# Designing a minibinder for an oyster C-type lectin domain

The target is a C-type lectin domain-containing protein from oysters (Ostreidae).

Target sequence: MNWSQSFFQLALWACVTIVTTSYGQVVGDQCSSPWVQYRDSCYIFATGYPEDWTEAGSFCSRLGAKLAEIGSADENNFLRLHAFEINPEGHFWVGGTDVLVDGQWIWISSQEKIEYTDWGPGEPNGAIREGCLMLNGGKYHFHWNDANCHSLQSFICEKQLDLGGSPSVIG

Starting binder sequence: MSIGHKIALAIADMIGNPEKVDEIKEEQKKELTPEQYEVFLEQYEKFKKTGELPPNLDDYLESL

Structure prediction before any mutation:
Amino acid sequence: MNWSQSFFQLALWACVTIVTTSYGQVVGDQCSSPWVQYRDSCYIFATGYPEDWTEAGSFCSRLGAKLAEIGSADENNFLRLHAFEINPEGHFWVGGTDVLVDGQWIWISSQEKIEYTDWGPGEPNGAIREGCLMLNGGKYHFHWNDANCHSLQSFICEKQLDLGGSPSVIG
Amino acid sequence: MSIGHKIALAIADMIGNPEKVDEIKEEQKKELTPEQYEVFLEQYEKFKKTGELPPNLDDYLESL
Repeated sequence: MNWSQSFFQLALWACVTIVTTSYGQVVGDQCSSPWVQYRDSCYIFATGYPEDWTEAGSFCSRLGAKLAEIGSADENNFLRLHAFEINPEGHFWVGGTDVLVDGQWIWISSQEKIEYTDWGPGEPNGAIREGCLMLNGGKYHFHWNDANCHSLQSFICEKQLDLGGSPSVIG
Repeated sequence: MSIGHKIALAIADMIGNPEKVDEIKEEQKKELTPEQYEVFLEQYEKFKKTGELPPNLDDYLESL
């Protein structure tokens, strides 16, 4: 008779321990490695295999993502800090372009006009006519630069967390 | 397209399509030498842990 109560008490303590650990980890990291979380989005900073802007977008699509689209100063600062941590001298494509509407910058995936900007000094200069957006590392501190879309660069992929769906854990 | 490029794309497809991982591994096993296949698997595990794409591997893969 006393043994059944002891088993229930041990099971309750085990459940409490598991729940406490899960709460801490779930709140702190809802993006699976290698994705890094910022708010409702997950990002991968793809280095080691530079691509032109179009191929970088295609690579992000294979990951189930898109080239990153930057809507706020806080998001921009997060991306700049992580780009610096990964490669202080790097250049990273993001999803901005002006090739669809002459002189007007849009985010290619959302089709939204770019309202928030972080252009580096004198940018965009328009000297090349090609209009793809990158974070410009090294002495430019990852402020924005317009670059030739055929240049081979690292890139940043973004996907949104599926807040309404449960991930399928198979295995 | 170089072998290093094809490996990077296969890794991206496996990350983006977890249900296809076994299929993609079998395809790479048929197309790569055994030594190159081991490099492919190592780079896949590294990418899952770190998000680092393989560096230019073509010189290394050709040495195998």

Every structure and effect described here comes from computer prediction, not measurement.

## 1. Ala12 to Glu

The starting design is the first lead. In its first helix, Ala12 rests against the target's Phe59 and Leu63. Is the Glu variant predicted to bind better or worse?

Far worse. No reliable binding arrangement emerges, probably because a longer, charged side chain is hard to accommodate against these hydrophobic residues.

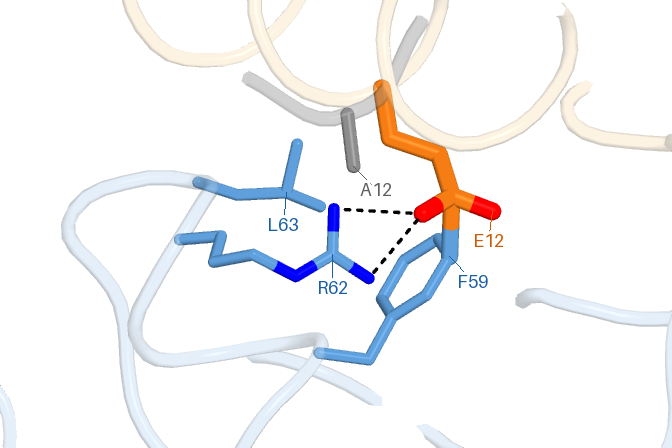
Ala12 to Glu beside target Phe59, Arg62 and Leu63, with the old side chain gray, the new one orange and the target's residues blue. Dashes in these pictures mark polar contacts in a single prediction; the text counts only contacts that most of the models share.

## 2. Asp13 to Gln

Next along the binder's helix, Asp13 lies against the target's Arg62 and forms a salt bridge with it. What is the predicted effect of Gln on binding?

Strongly negative. The binder cannot be placed with confidence. Gln can hydrogen bond but has no charge, so the lost salt bridge is the likely cause.

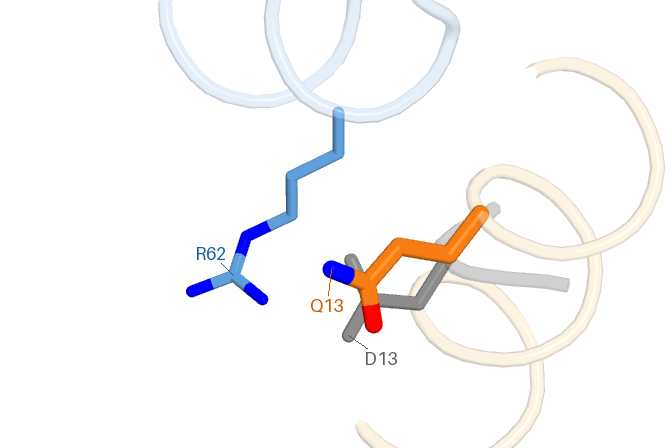
Asp13 to Gln, shown with target Arg62.

## 3. Phe47 to Ser

Phe47, in the binder's third helix, contacts the target's Ile44 and Leu63. Does Ser make a stronger predicted binder, a weaker one, or no difference?

A much weaker one, with an uncertain position on the target. Small, polar Ser presumably cannot cover the hydrophobic patch that the ring occupies.

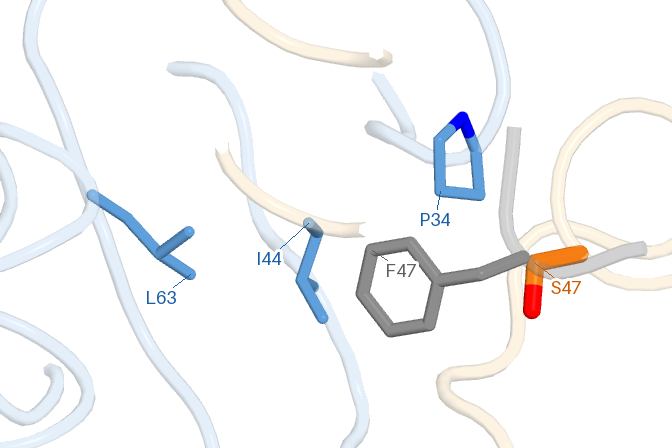
Phe47 to Ser, shown with target Pro34, Ile44 and Leu63.

## 4. Leu53 to Trp

Leu53 sits in a binder loop and touches the target's Ala46, Tyr49 and Phe59. Will Trp let the modelled binder engage more strongly?

No, about as strongly, so the lead stays. Trp keeps those partners and adds target Gly48 and Leu63. Elsewhere, binder His5 and Ala8 reach Phe59 and binder Ile15 reaches Pro34, while binder Phe47 loses Leu63. Extra contacts do not necessarily improve a design.

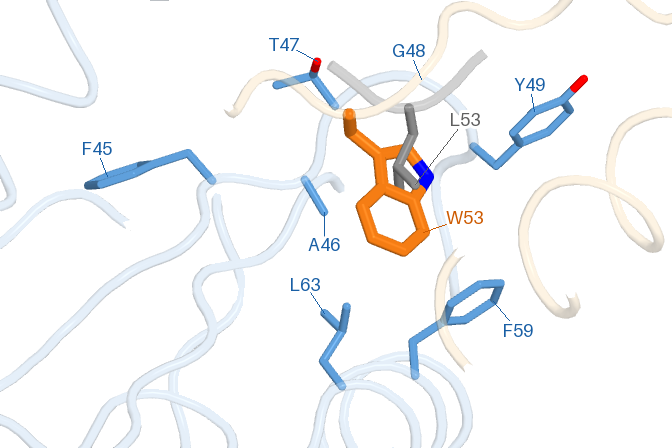
Leu53 to Trp, shown with target residues including Ala46, Gly48, Tyr49, Phe59 and Leu63.

## 5. Asp13 to Met

The binder's Asp13, the salt-bridge partner of target Arg62, now becomes Met. Might this variant be expected to bind more poorly?

Yes, far more poorly, and no dependable complex is found. With both a polar and a hydrophobic neutral replacement failing, the negative charge seems to be what matters.

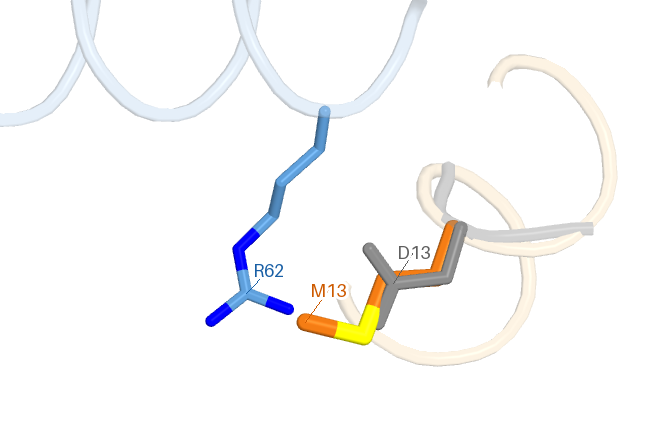
Asp13 to Met beside target Arg62, with the variant laid onto the earlier design's pose.

## 6. Leu53 to Phe

The binder's Leu53 still rests on target Ala46, Tyr49 and Phe59. Could Phe give a tighter predicted hold?

Yes, a tighter hold, and this variant becomes the current lead. Phe53 lies against target Gly48, Tyr49 and Phe59, and its backbone hydrogen bonds to the backbone of target Thr47. A single ring may suit these aromatic neighbours while letting the loop settle more closely than bulkier Trp allows.

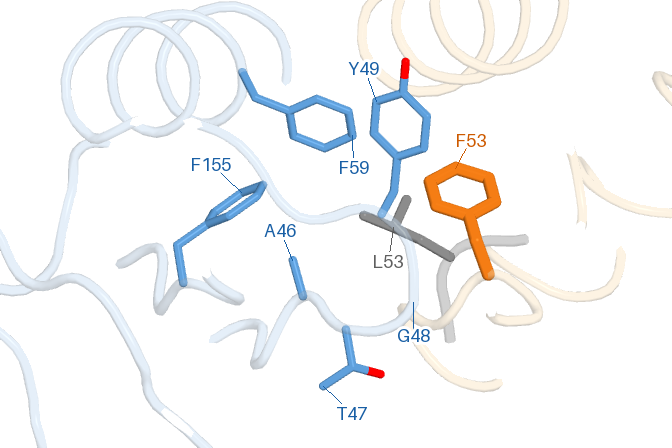
Leu53 to Phe, shown with target residues including Thr47, Gly48, Tyr49 and Phe59.

## 7. Phe47 to Leu

In the current lead, binder Phe47 contacts target Ile44 and Phe59. Would the Leu variant be expected to bind better or worse?

Far worse. Leu touches target Pro34 instead. Binder Phe53 gains Ala46 and binder Asn56 gains Tyr49, but binder Ala12 loses Arg62, and the hydrogen bonds from binder His5 to Tyr49 and binder Lys49 to Ser33 disappear. Taken with Ser, this suggests that the position needs the ring's size and shape as well as its hydrophobicity.

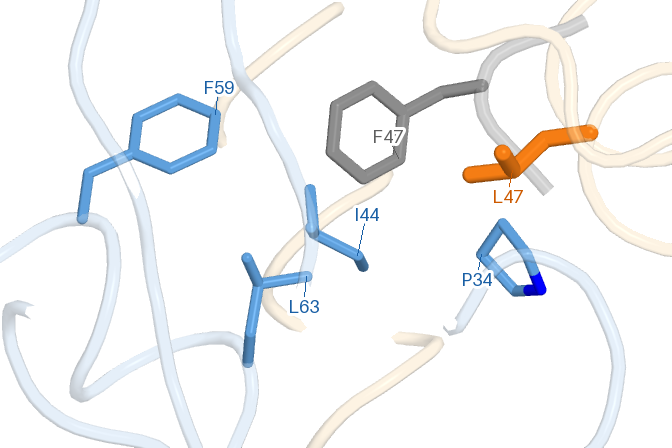
Phe47 to Leu, shown with target Pro34, Ile44, Phe59 and Leu63.

## 8. Leu9 to Asn

Leu9, in the binder's first helix, leans on target Arg62. What is the computed effect of Asn on binding?

Strongly positive, and the current lead now carries Asn9 alongside Phe53. Asn touches the same Arg62, so the contacts do not explain the gain. A smaller, polar side chain may simply be more comfortable beside a charged arginine.

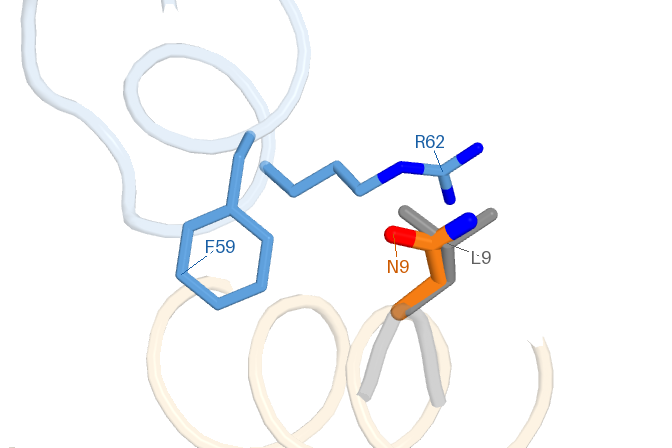
Leu9 to Asn, shown with target Phe59 and Arg62.

## 9. Thr50 to Phe

Thr50, in the binder's third helix, only grazes target Pro34. Does Phe belong under stronger predicted binding, weaker, or no change?

Weaker, so Thr stays. The ring also just skims Pro34, adding bulk without useful packing. The contacts offer no clear reason for the decline.

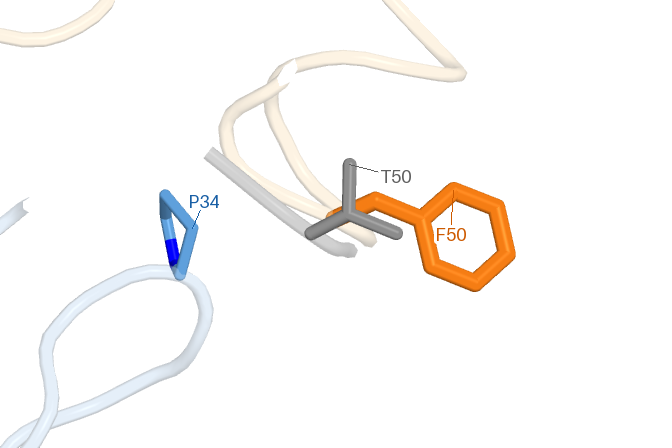
Thr50 to Phe, shown with target Pro34.

## 10. Lys49 to Leu

The binder's Lys49, also in the third helix, makes a backbone hydrogen bond to target Ser33. Is Leu predicted to let the binder engage more strongly?

No, about as strongly, and the lead is unchanged. The hydrogen bond survives, as is reasonable for a bond that does not use the binder's side chain.

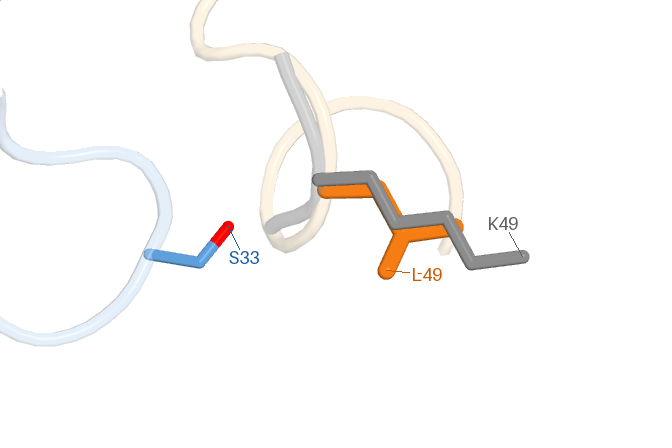
Lys49 to Leu, shown with target Ser33.

## 11. Gly4 to Ala

Gly4, early in the binder's first helix, has only glancing contact with target Tyr49. Might the Ala variant be expected to bind more poorly?

No, binding should be similar, and Gly is kept. Ala generally favors helices, but its methyl group remains at the fringe of Tyr49 and apparently adds little.

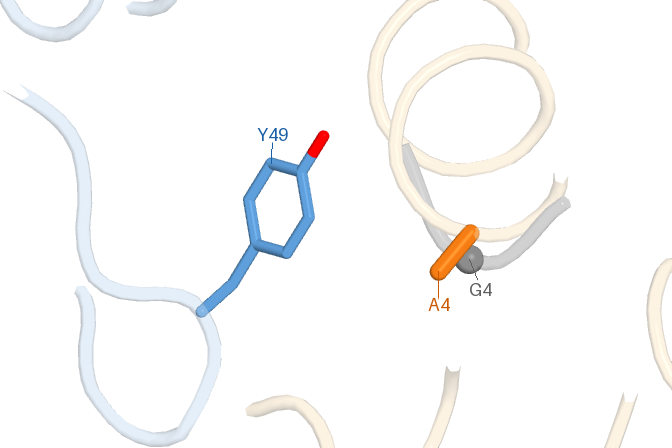
Gly4 to Ala, shown with target Tyr49.

## 12. Lys49 to Met

Binder Lys49, whose backbone bonds to target Ser33, now becomes Met. Could that tighten the modelled hold?

No, the hold stays similar, and Lys remains. The backbone bond persists, as it does with Leu, suggesting that the positive charge is dispensable here.

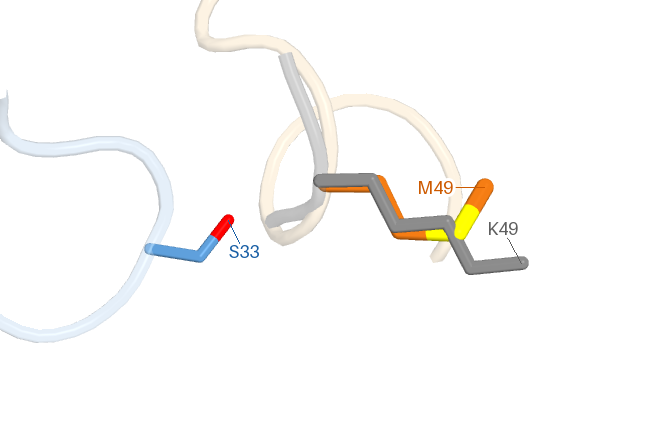
Lys49 to Met, shown with target Ser33.

## 13. His5 to Phe

His5, in the binder's first helix, rests against target Tyr49 and hydrogen bonds with it, including through a backbone bond. Is the Phe variant predicted to bind better or worse than the current lead?

Far worse, with no trustworthy placement on the target. Phe keeps a ring but lacks the nitrogens that let His hydrogen bond. That probably matters beside Tyr49 and the target's nearby Glu51 and Glu55.

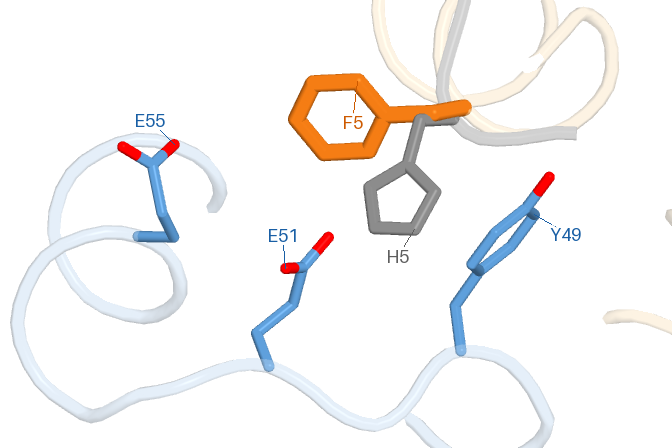
His5 to Phe, shown with target Tyr49, Glu51 and Glu55.

## 14. Pro54 to Asn

Pro54 follows Phe53 in the binder's loop and scarcely meets target Gly48. What is the predicted effect of Asn?

Strongly positive, so Asn54 joins Asn9 and Phe53 in the current lead. Asn itself hardly reaches Gly48, and the changes lie elsewhere. Binder Gly51 gains a backbone-to-backbone hydrogen bond with target Thr47, and binder His5 now contacts Glu51 and Glu55, although binder Phe47 loses Leu63. Removing proline's backbone constraint may let the loop, and the binder as a whole, seat better.

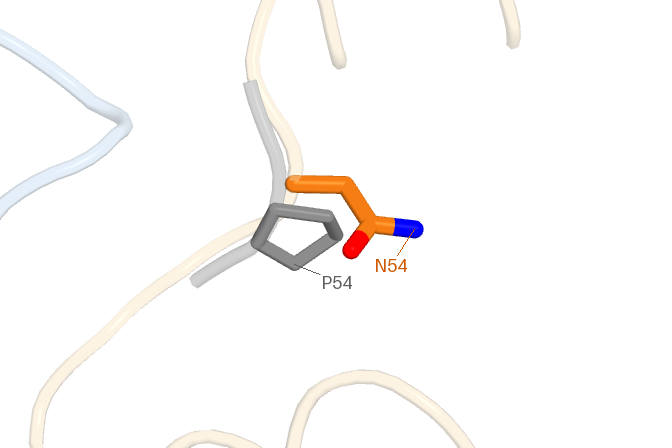
Pro54 to Asn, with no target residue close enough to be drawn.

## 15. Ile15 to Lys

Ile15, in the binder's first helix, sits against target Leu63. Is the Lys variant a stronger predicted binder, a weaker one, or no different?

A much weaker one, and its position on the target becomes uncertain. Lys likely brings an unpaired charge into a spot that favors hydrophobic packing.

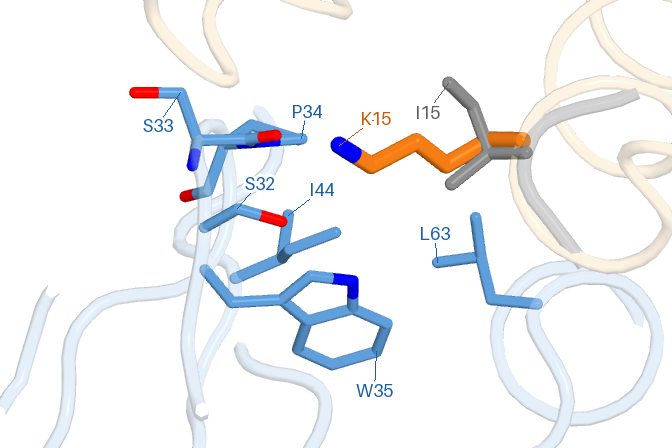
Ile15 to Lys near target Pro34, Trp35, Ile44 and Leu63, with the variant laid onto the earlier design's pose.

## 16. Ala12 to Val

In the current lead, binder Ala12 touches target Phe59, Arg62 and Leu63. Will Val let the modelled binder engage more strongly?

No, far less strongly. Val keeps those partners and binder Ala8 gains Phe59, but binder Phe47 loses Ile44 and Phe59, and binder His5 loses its packing against Glu51. The branched side chain probably wedges the surfaces apart. Since Glu also fares badly, limited room seems the shared problem.

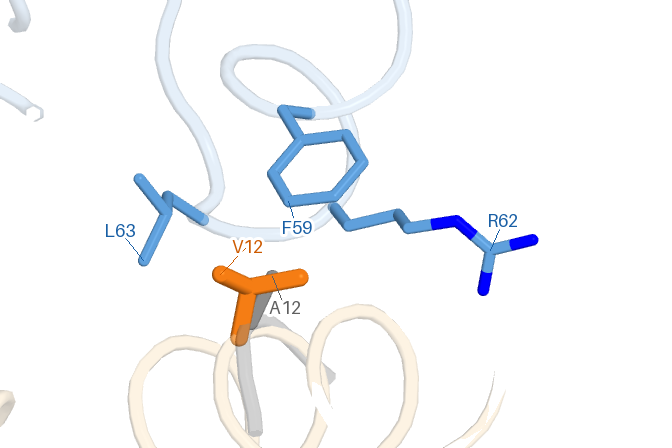
Ala12 to Val, shown with target Phe59, Arg62 and Leu63.

## 17. Ser2 to Leu

Ser2, just before the binder's first helix, hydrogen bonds to target Tyr49. Might the Leu variant be expected to bind more poorly?

No, binding should be similar, and the lead keeps Ser. Leu gives up the hydrogen bond and only brushes Tyr49, while binder His5 stops packing against Glu51. These particular contacts appear to contribute little.

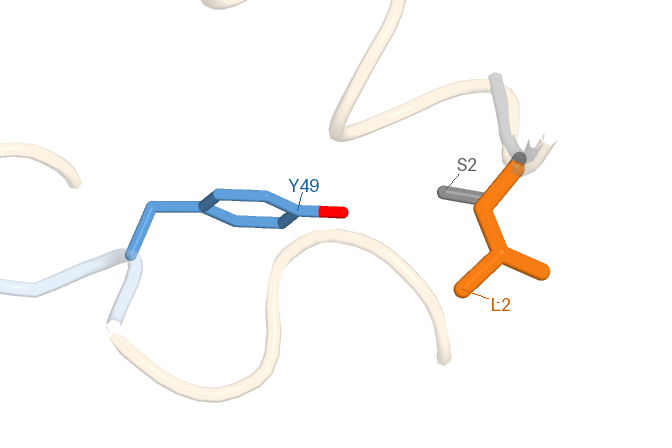
Ser2 to Leu, shown with target Tyr49.

## The best design and what this target wants

The best design carries Leu9 to Asn, Leu53 to Phe and Pro54 to Asn. Its interface is modelled with confidence, and it is predicted to bind far better than the starting design.

Final binder sequence: MSIGHKIANAIADMIGNPEKVDEIKEEQKKELTPEQYEVFLEQYEKFKKTGEFNPNLDDYLESL

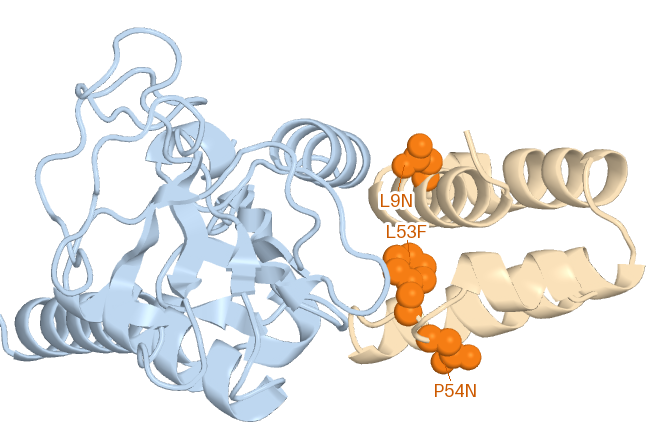
The final complex, with the target pale blue, the binder pale orange and the side chains that differ from the start as orange spheres.

The predictions favor close cover of the target's hydrophobic Ile44, Phe59 and Leu63. On the binder, that means a tiny side chain at Ala12, a hydrophobic one at Ile15, and Phe at positions 47 and 53, with the latter also meeting target Tyr49.

Around this core, they favor polar partners: negatively charged Asp13 and small, polar Asn9 beside target Arg62, and a hydrogen-bonding His5 among target Tyr49, Glu51 and Glu55. They also prefer Asn to Pro at binder position 54, in a loop whose Gly51 and Phe53 bond to the backbone of target Thr47. Binder positions 2, 4 and 49 tolerate the mutations tried, without benefit.

The predictions argue against enlarging the binder's Ala12, neutralizing Asp13, putting Lys at position 15, shrinking Phe47, or placing Phe at position 5 or 50.